# Antibody substitutions against a DUF2188 domain-containing protein

The target was a DUF2188 domain-containing protein from *Marinicauda pacifica*.

Target sequence: MAQATARFVSPREDGSWDNKAANASRASSVHETQADAVEAAKTTLRNQGGGELSIQASNGQVREKVSVPGKQHARVLNQ

Starting antibody Fv, numbered sequentially along each chain: VH: QVQLQQWGAGLLKPSETLSLTCGVYGESIKHYYWSWVRQPPGKRLEWIGEILHRRKPDYHPSLKSRVTISLDMSKNQFSLNLTSVTAADTAVYFCARLTYDGDTSSAPWGQGTLVTVSS VL: DIQMTQSPSFVSASVGDRVTITCRASQGISNNLAWYQQKPGKAPKLVIYAASNLESGVPSRFSGSGSGTEFTLTISSLQPEDFATYYCQHGSSLASFGQGTKLEIK

Co-folded model of the target and the binder:
Amino acid sequence: MAQATARFVSPREDGSWDNKAANASRASSVHETQADAVEAAKTTLRNQGGGELSIQASNGQVREKVSVPGKQHARVLNQ
Amino acid sequence: QVQLQQWGAGLLKPSETLSLTCGVYGESIKHYYWSWVRQPPGKRLEWIGEILHRRKPDYHPSLKSRVTISLDMSKNQFSLNLTSVTAADTAVYFCARLTYDGDTSSAPWGQGTLVTVSS
Amino acid sequence: DIQMTQSPSFVSASVGDRVTITCRASQGISNNLAWYQQKPGKAPKLVIYAASNLESGVPSRFSGSGSGTEFTLTISSLQPEDFATYYCQHGSSLASFGQGTKLEIK
């Protein structure tokens, strides 16, 4: 099994929210709401084969962890 | 598809200010870092800096005193100013969205602008 | 500052050869590394992101591996269109590119 990918949704002092890789100081993207950052992080994890998303509250504490499955290849079976 | 198109003057005299603009089409510039990269003739890529909405830009330390990168949210554009140019600033300049983690499914680059600083 | 060092700087190879290019980071960057291909007169194109993921439209003969400080790009069977300069690039802090590896036909 590949090493699980970890991402964080983290608050910033200006009220915005980072979607960032674990151990990165640079955000991958920045959003006005936690919810938007969560959706961005889930999309990234799906594209990278799945992983764990840690969602921080405004005070910086992790309040939720979500296991995000990777994308599955769909076959068209109607032919 | 996100596409980048860049423009600005390509021929400068020493001491002038290089000014380039990059238009972003097909997506808002609001959520991502946007970068300027240059390549002197026959040489390697050199990262100049990048900007994120509501944040101070980050610049390569060797250029920090002369470079300004700005966003224009109303036009969905970002720009590069490099002051006090010399012949060493002659290069092809690219705007780009750089990615390393696949947060976006594309990493678009502008078409490049050759900037020549005459001696 | 995280410095990226590529090796080799230059590869001479034939169509059909297997080529491996290495990129080393001065500090750990997890999997936060991309590989770009650049042909003369053109903007670079993304080949690999997150160390090992193929960008859409890139042939499966390209692969990336590594994490932490050492990364590789492998082309399993060179094709004529693969002759280009390849750059690694990190995004964990201030972005920087490796010095490039020029891949030429033998």

All structures and binding outcomes here are computer predictions, not measurements.

## Heavy CDR3 and the nearby light-chain loops

Under heavy D101E and light S93Y, the predicted interface became weaker than in the starting antibody, which remained the template. Heavy Asp101 had formed a salt bridge with target Arg7, a hydrogen bond to Ser28 and a backbone hydrogen bond to Gln48. The longer glutamate kept the Arg7 and Ser28 links but lost Gln48, while light Tyr93 gained a backbone hydrogen bond to target Ser25. Either substitution could have caused the decline.

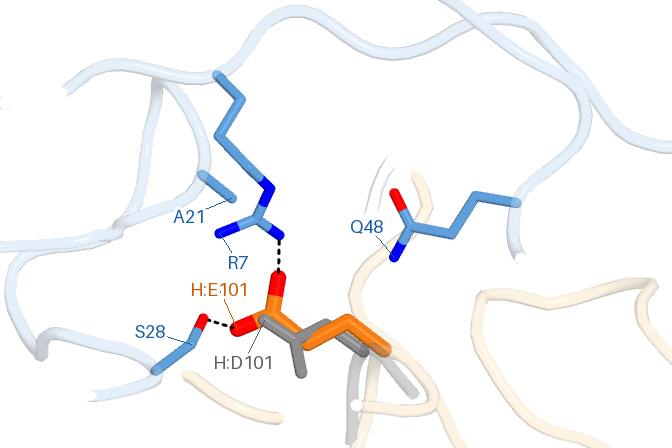
Heavy D101E near target Arg7, Ser28 and Gln48, with the old side chain gray, the new one orange and target residues blue. Here and below, any dashes link polar atoms that lie close in one sampled model; the discussion ignores those that don't recur across predictions.

Carrying heavy Y100G and light N32I, the antibody was predicted to attach about as firmly as the template, and neither was kept. Heavy Tyr100 had rested against target Arg26, which glycine only grazed. In light CDR1, isoleucine settled against target Ala24, where asparagine had made little contact. A loss may have offset a gain, or both may have mattered little.

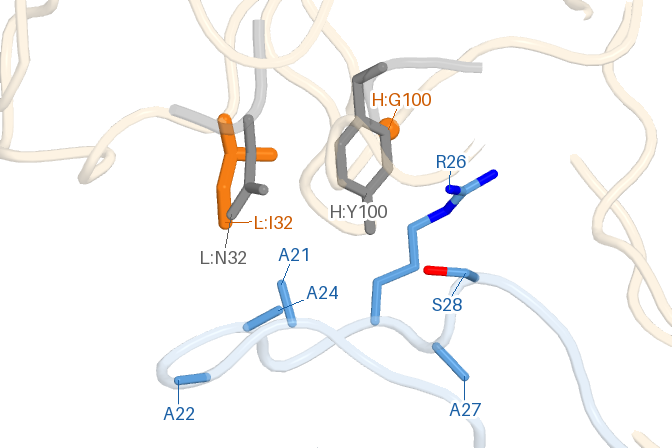
Light N32I and heavy Y100G with target Ala21, Ala24 and Arg26.

With heavy D101N in place, predicted binding fell. Asparagine resembles aspartate in shape but has no charge. It lost the links to target Arg7, Ser28 and Gln48 and merely brushed Ala21 and Ala24, although heavy Gly102 picked up a backbone bond to Gln48. The charge probably helped hold this loop in position.

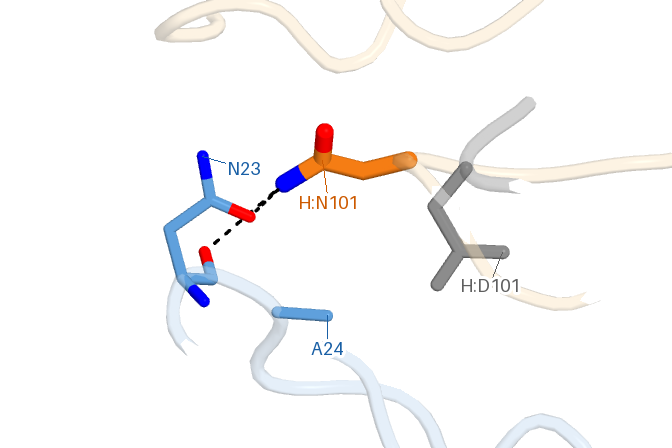
Heavy D101N near target Asn23 and Ala24, with the old binder laid onto the new pose.

## Around the target loop from Ala22 to Ala27

For binding, heavy Y33V with heavy R54N presumably made the design far inferior to the template. Heavy Tyr33, in CDR1, had lain against target Arg26 and Ala27, and heavy Arg54, in CDR2, had formed a salt bridge with target Glu32. The new design could not be placed reliably on the target, so its contacts offered no explanation.

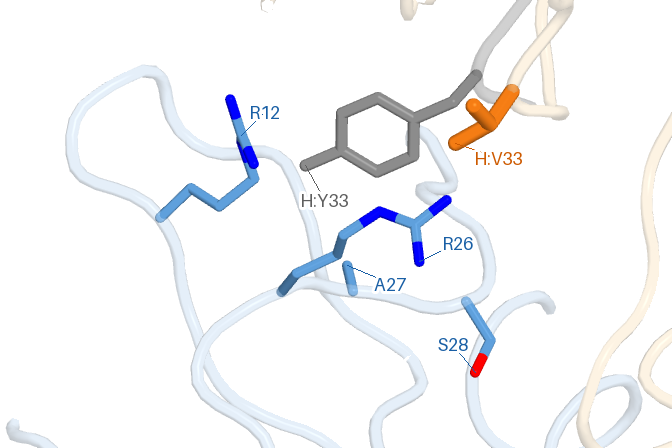
Heavy Y33V with target Arg12, Arg26 and Ala27.

Under heavy Y33S and heavy Y100F, the modelled interface became neither stronger nor weaker, and the template stood. Serine hardly reached target Arg26 and Ala27, while phenylalanine preserved the contact Tyr100 had made with Arg26. Heavy Asp101 drew close against target Arg7 and Thr44, and heavy Gly102 gained a backbone hydrogen bond to Asn47. The ring at position 33 thus seemed dispensable here, perhaps because heavy CDR3 compensated.

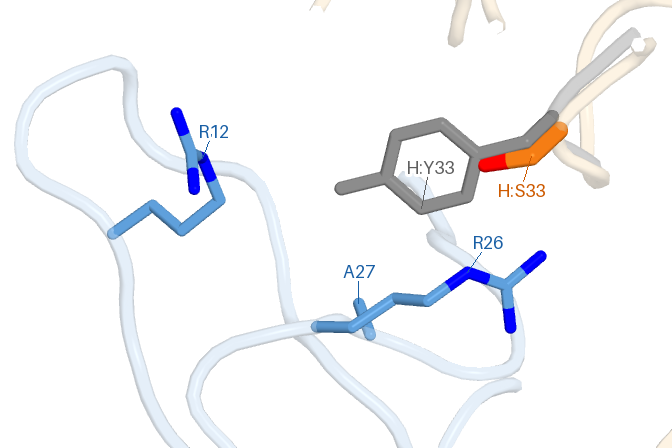
Heavy Y33S beside target Arg26 and Ala27.

Carrying light N32E, the antibody was expected to attach with about equal firmness, and the substitution was not adopted. Like asparagine, glutamate only skimmed target Ala21 and Ala24, whose methyl groups offer nothing to a charge. Light Tyr49, Ala50 and Asn53 gained contacts with target helix residues Asn47 and Gln48, while heavy Tyr100 slipped off Arg26.

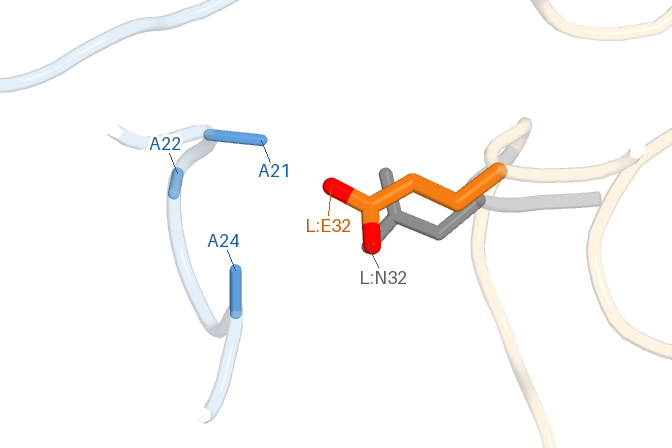
Light N32E beside target Ala21, Ala22 and Ala24.

With heavy Y33D in place, computed binding fell. An acid beside target Arg26 might look attractive, but aspartate formed no salt bridge and gave up the tyrosine's close fit with Arg26 and Ala27. Serine had been tolerated alongside Y100F, so size alone may not explain this. An unpaired charge may have been costly, since heavy Glu50 already partnered Arg26.

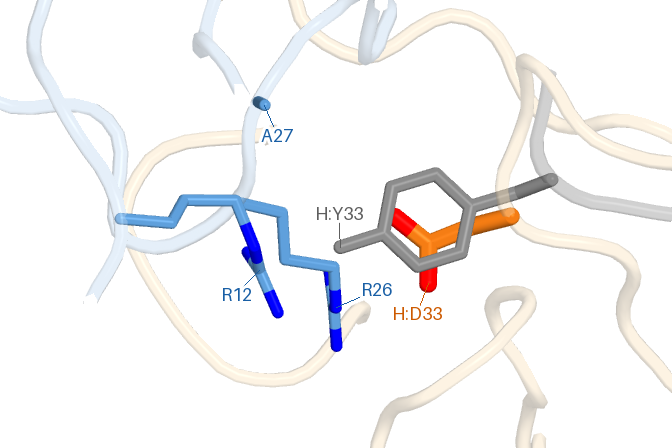
Heavy Y33D near target Arg12, Arg26 and Ala27.

As a binder, the heavy D101S design was presumably inferior to the template. Serine retained the hydrogen bond to target Ser28 and the backbone bond to Gln48, but lost the salt bridge with Arg7. Together with the asparagine result, this suggested that hydrogen bonding could not replace the negative charge.

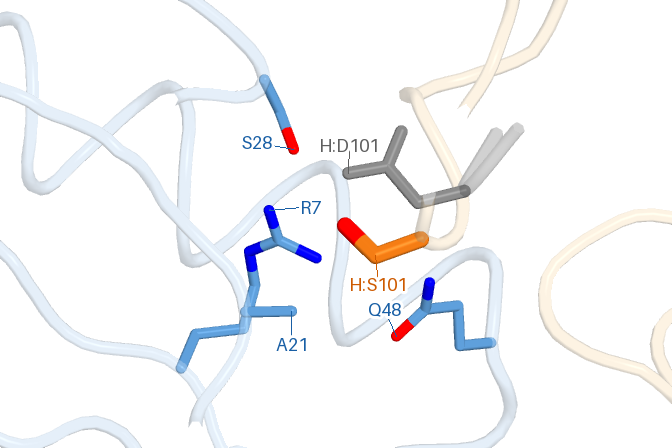
Heavy D101S among target Arg7, Ser28 and Gln48.

Under heavy Y33Q and heavy L98E, the predicted interface became much weaker. The pair removed the ring lying against target Arg26 and Ala27 and put a charge on a CDR3 position whose leucine had only grazed Arg26. No dependable bound arrangement emerged, and the cause could not be assigned to either substitution.

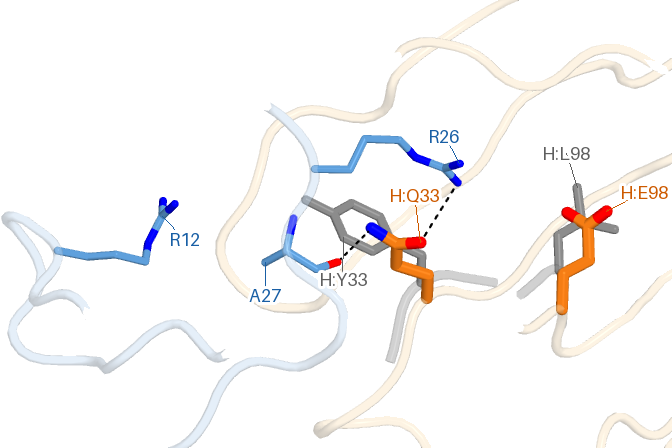
Heavy Y33Q and heavy L98E near target Arg26 and Ala27.

Carrying light N32F, the antibody was predicted to attach more firmly, and this design became the template. Phenylalanine lay against both Ala21, on a target strand, and Ala24, in the following loop, where asparagine had scarcely made contact. A broad nonpolar ring probably suited these small side chains, covering a patch that glutamate had skimmed and isoleucine had reached only in part.

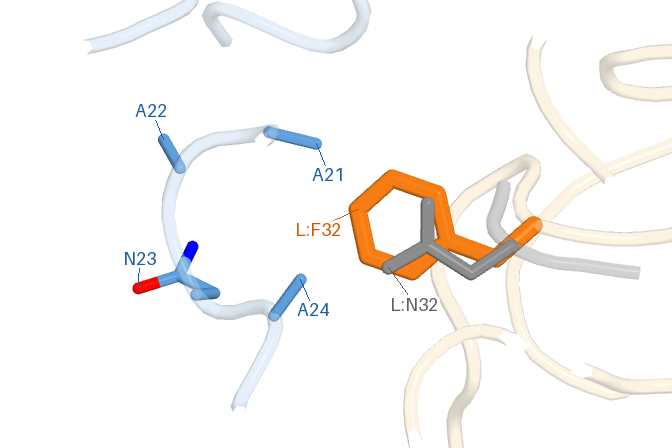
Light N32F with target Ala21, Asn23 and Ala24.

## The CDR2 loops and neighbouring contacts

With heavy L98W and light Y49N in place, predicted binding fell sharply. In the template, the framework residue light Tyr49 had hydrogen-bonded to the backbone of target Asn47. Neither the shorter asparagine nor heavy Trp98 kept a lasting hold on the target, although heavy Asp103 gained a hydrogen bond to Thr44. The lost helix contact, crowding by tryptophan, or both may have been responsible.

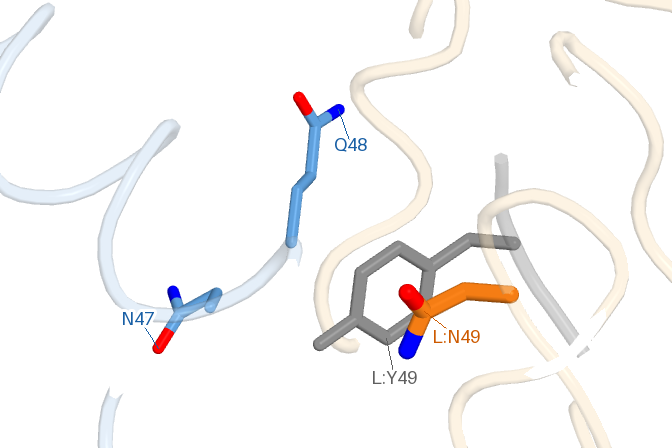
Light Y49N beside target Asn47 and Gln48.

In terms of binding, heavy R55E with light S30Y presumably made the design superior to the template, and both were carried forward. Heavy Arg55, in CDR2, had formed a salt bridge with target Asp18 but also pressed against the like-charged Arg12. Glutamate replaced that arrangement with a salt bridge to Arg12. Light Tyr30, in CDR1, reached target Asn23, whereas serine had made no consistent contact. Both changes made chemical sense, but neither was tested alone.

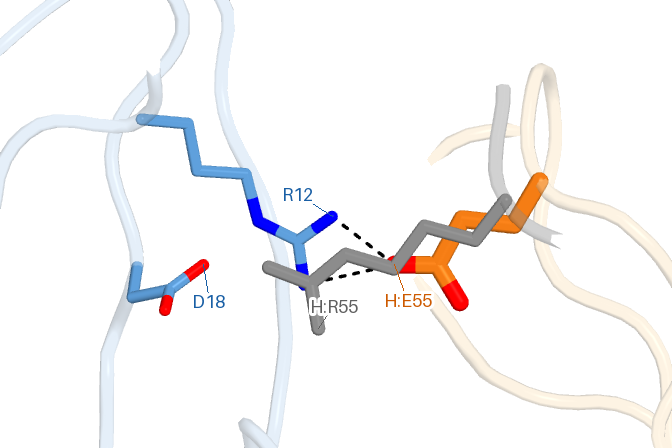
Heavy R55E with target Arg12 and Asp18.

Under heavy L52K, the modelled interface became weaker. Lysine still lay against target Val30, as leucine had, but heavy Glu50 lost its close fit against Arg26. A positive charge probably suited this spot poorly, beside a nonpolar valine and near target Arg12.

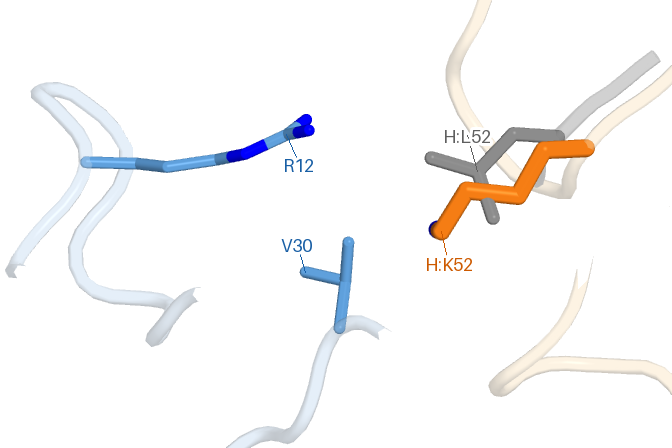
Heavy L52K near target Arg12 and Val30.

Carrying light L54I, the antibody was expected to attach about as firmly as before, and the template was unchanged. Neither leucine nor isoleucine at this CDR2 position engaged the target consistently, which probably explained why the swap mattered so little.

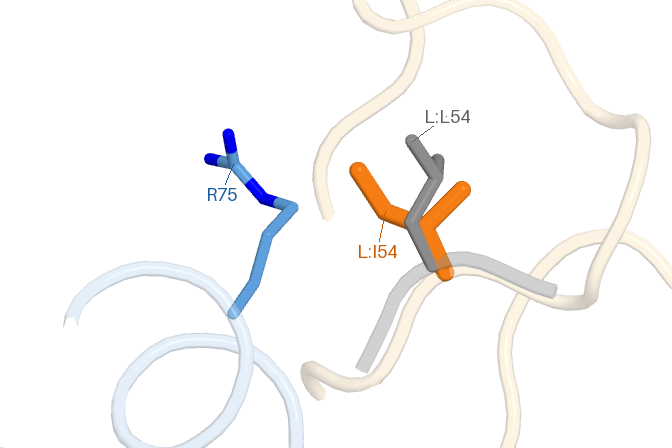
Light L54I shown with target Arg75.

With heavy Y32L and light S92V in place, predicted binding fell. Heavy Tyr32 had rested on target Ser29, which leucine hardly reached. In light CDR3, valine leaned against target Arg26 but lacked the backbone hydrogen bond that Ser92 had made to it. New contacts from heavy His31 to target Val30 and Glu32, and from heavy Tyr33 to Arg12, evidently did not compensate. The share of each substitution remained unknown.

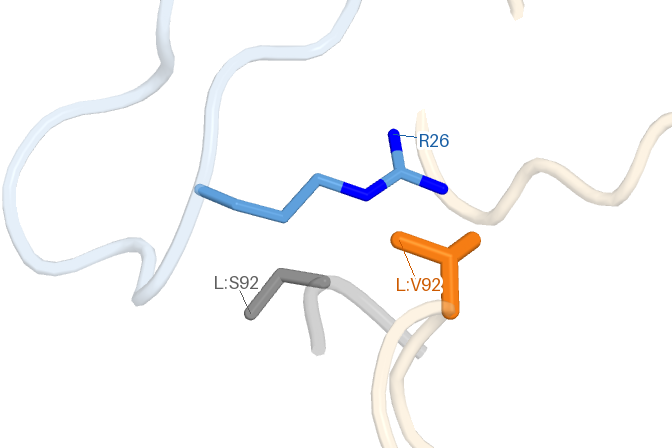
Light S92V beside target Arg26, with the old binder laid onto the new pose.

## What the target wants from a binder

The best design combined light N32F, light S30Y and heavy R55E. It was predicted to bind far better than the starting antibody, with moderate confidence in the modelled interface.

Its sequence: VH: QVQLQQWGAGLLKPSETLSLTCGVYGESIKHYYWSWVRQPPGKRLEWIGEILHREKPDYHPSLKSRVTISLDMSKNQFSLNLTSVTAADTAVYFCARLTYDGDTSSAPWGQGTLVTVSS VL: DIQMTQSPSFVSASVGDRVTITCRASQGIYNFLAWYQQKPGKAPKLVIYAASNLESGVPSRFSGSGSGTEFTLTISSLQPEDFATYYCQHGSSLASFGQGTKLEIK

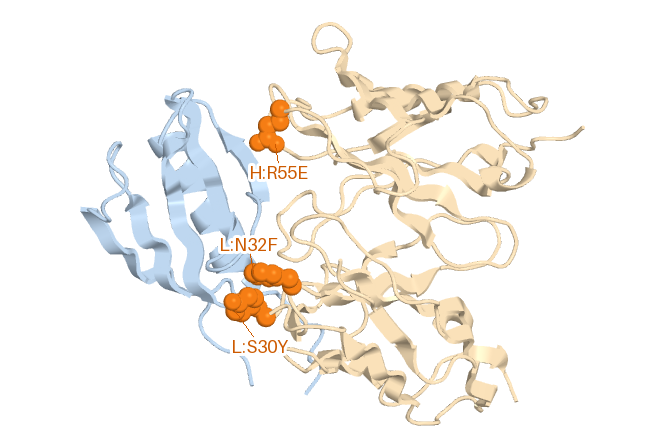
The final complex, with the target pale blue, the binder pale orange and side chains that differ from the start as orange spheres.

The predictions favored acidic partners for the target's arginines: heavy Asp101 for Arg7, heavy Glu50 for Arg26 and heavy Glu55 for Arg12. The evidence was clearest at position 101, where both neutral replacements lowered predicted binding. They also favored an aromatic ring at light 32, over target Ala21, Asn23 and Ala24, and possibly another at light 30, against Asn23.

Along the target strand, heavy Tyr32 met Ser29, heavy His31 hydrogen-bonded to the Val30 backbone, and heavy 52 preferred nonpolar leucine to lysine. Heavy Lys30 paired with target Glu32 just beyond. Light Tyr49 and Ser92 supplied hydrogen bonds to target Asn47 and Arg26, although the contributions of these bonds were never isolated.

The predictions argued against a charge without a partner, as with aspartate at heavy 33 or lysine at heavy 52. They also advised caution over replacing heavy Leu98, Arg54 or Tyr32, or light Tyr49 or Ser92, each of which was changed only within a pair that fared worse.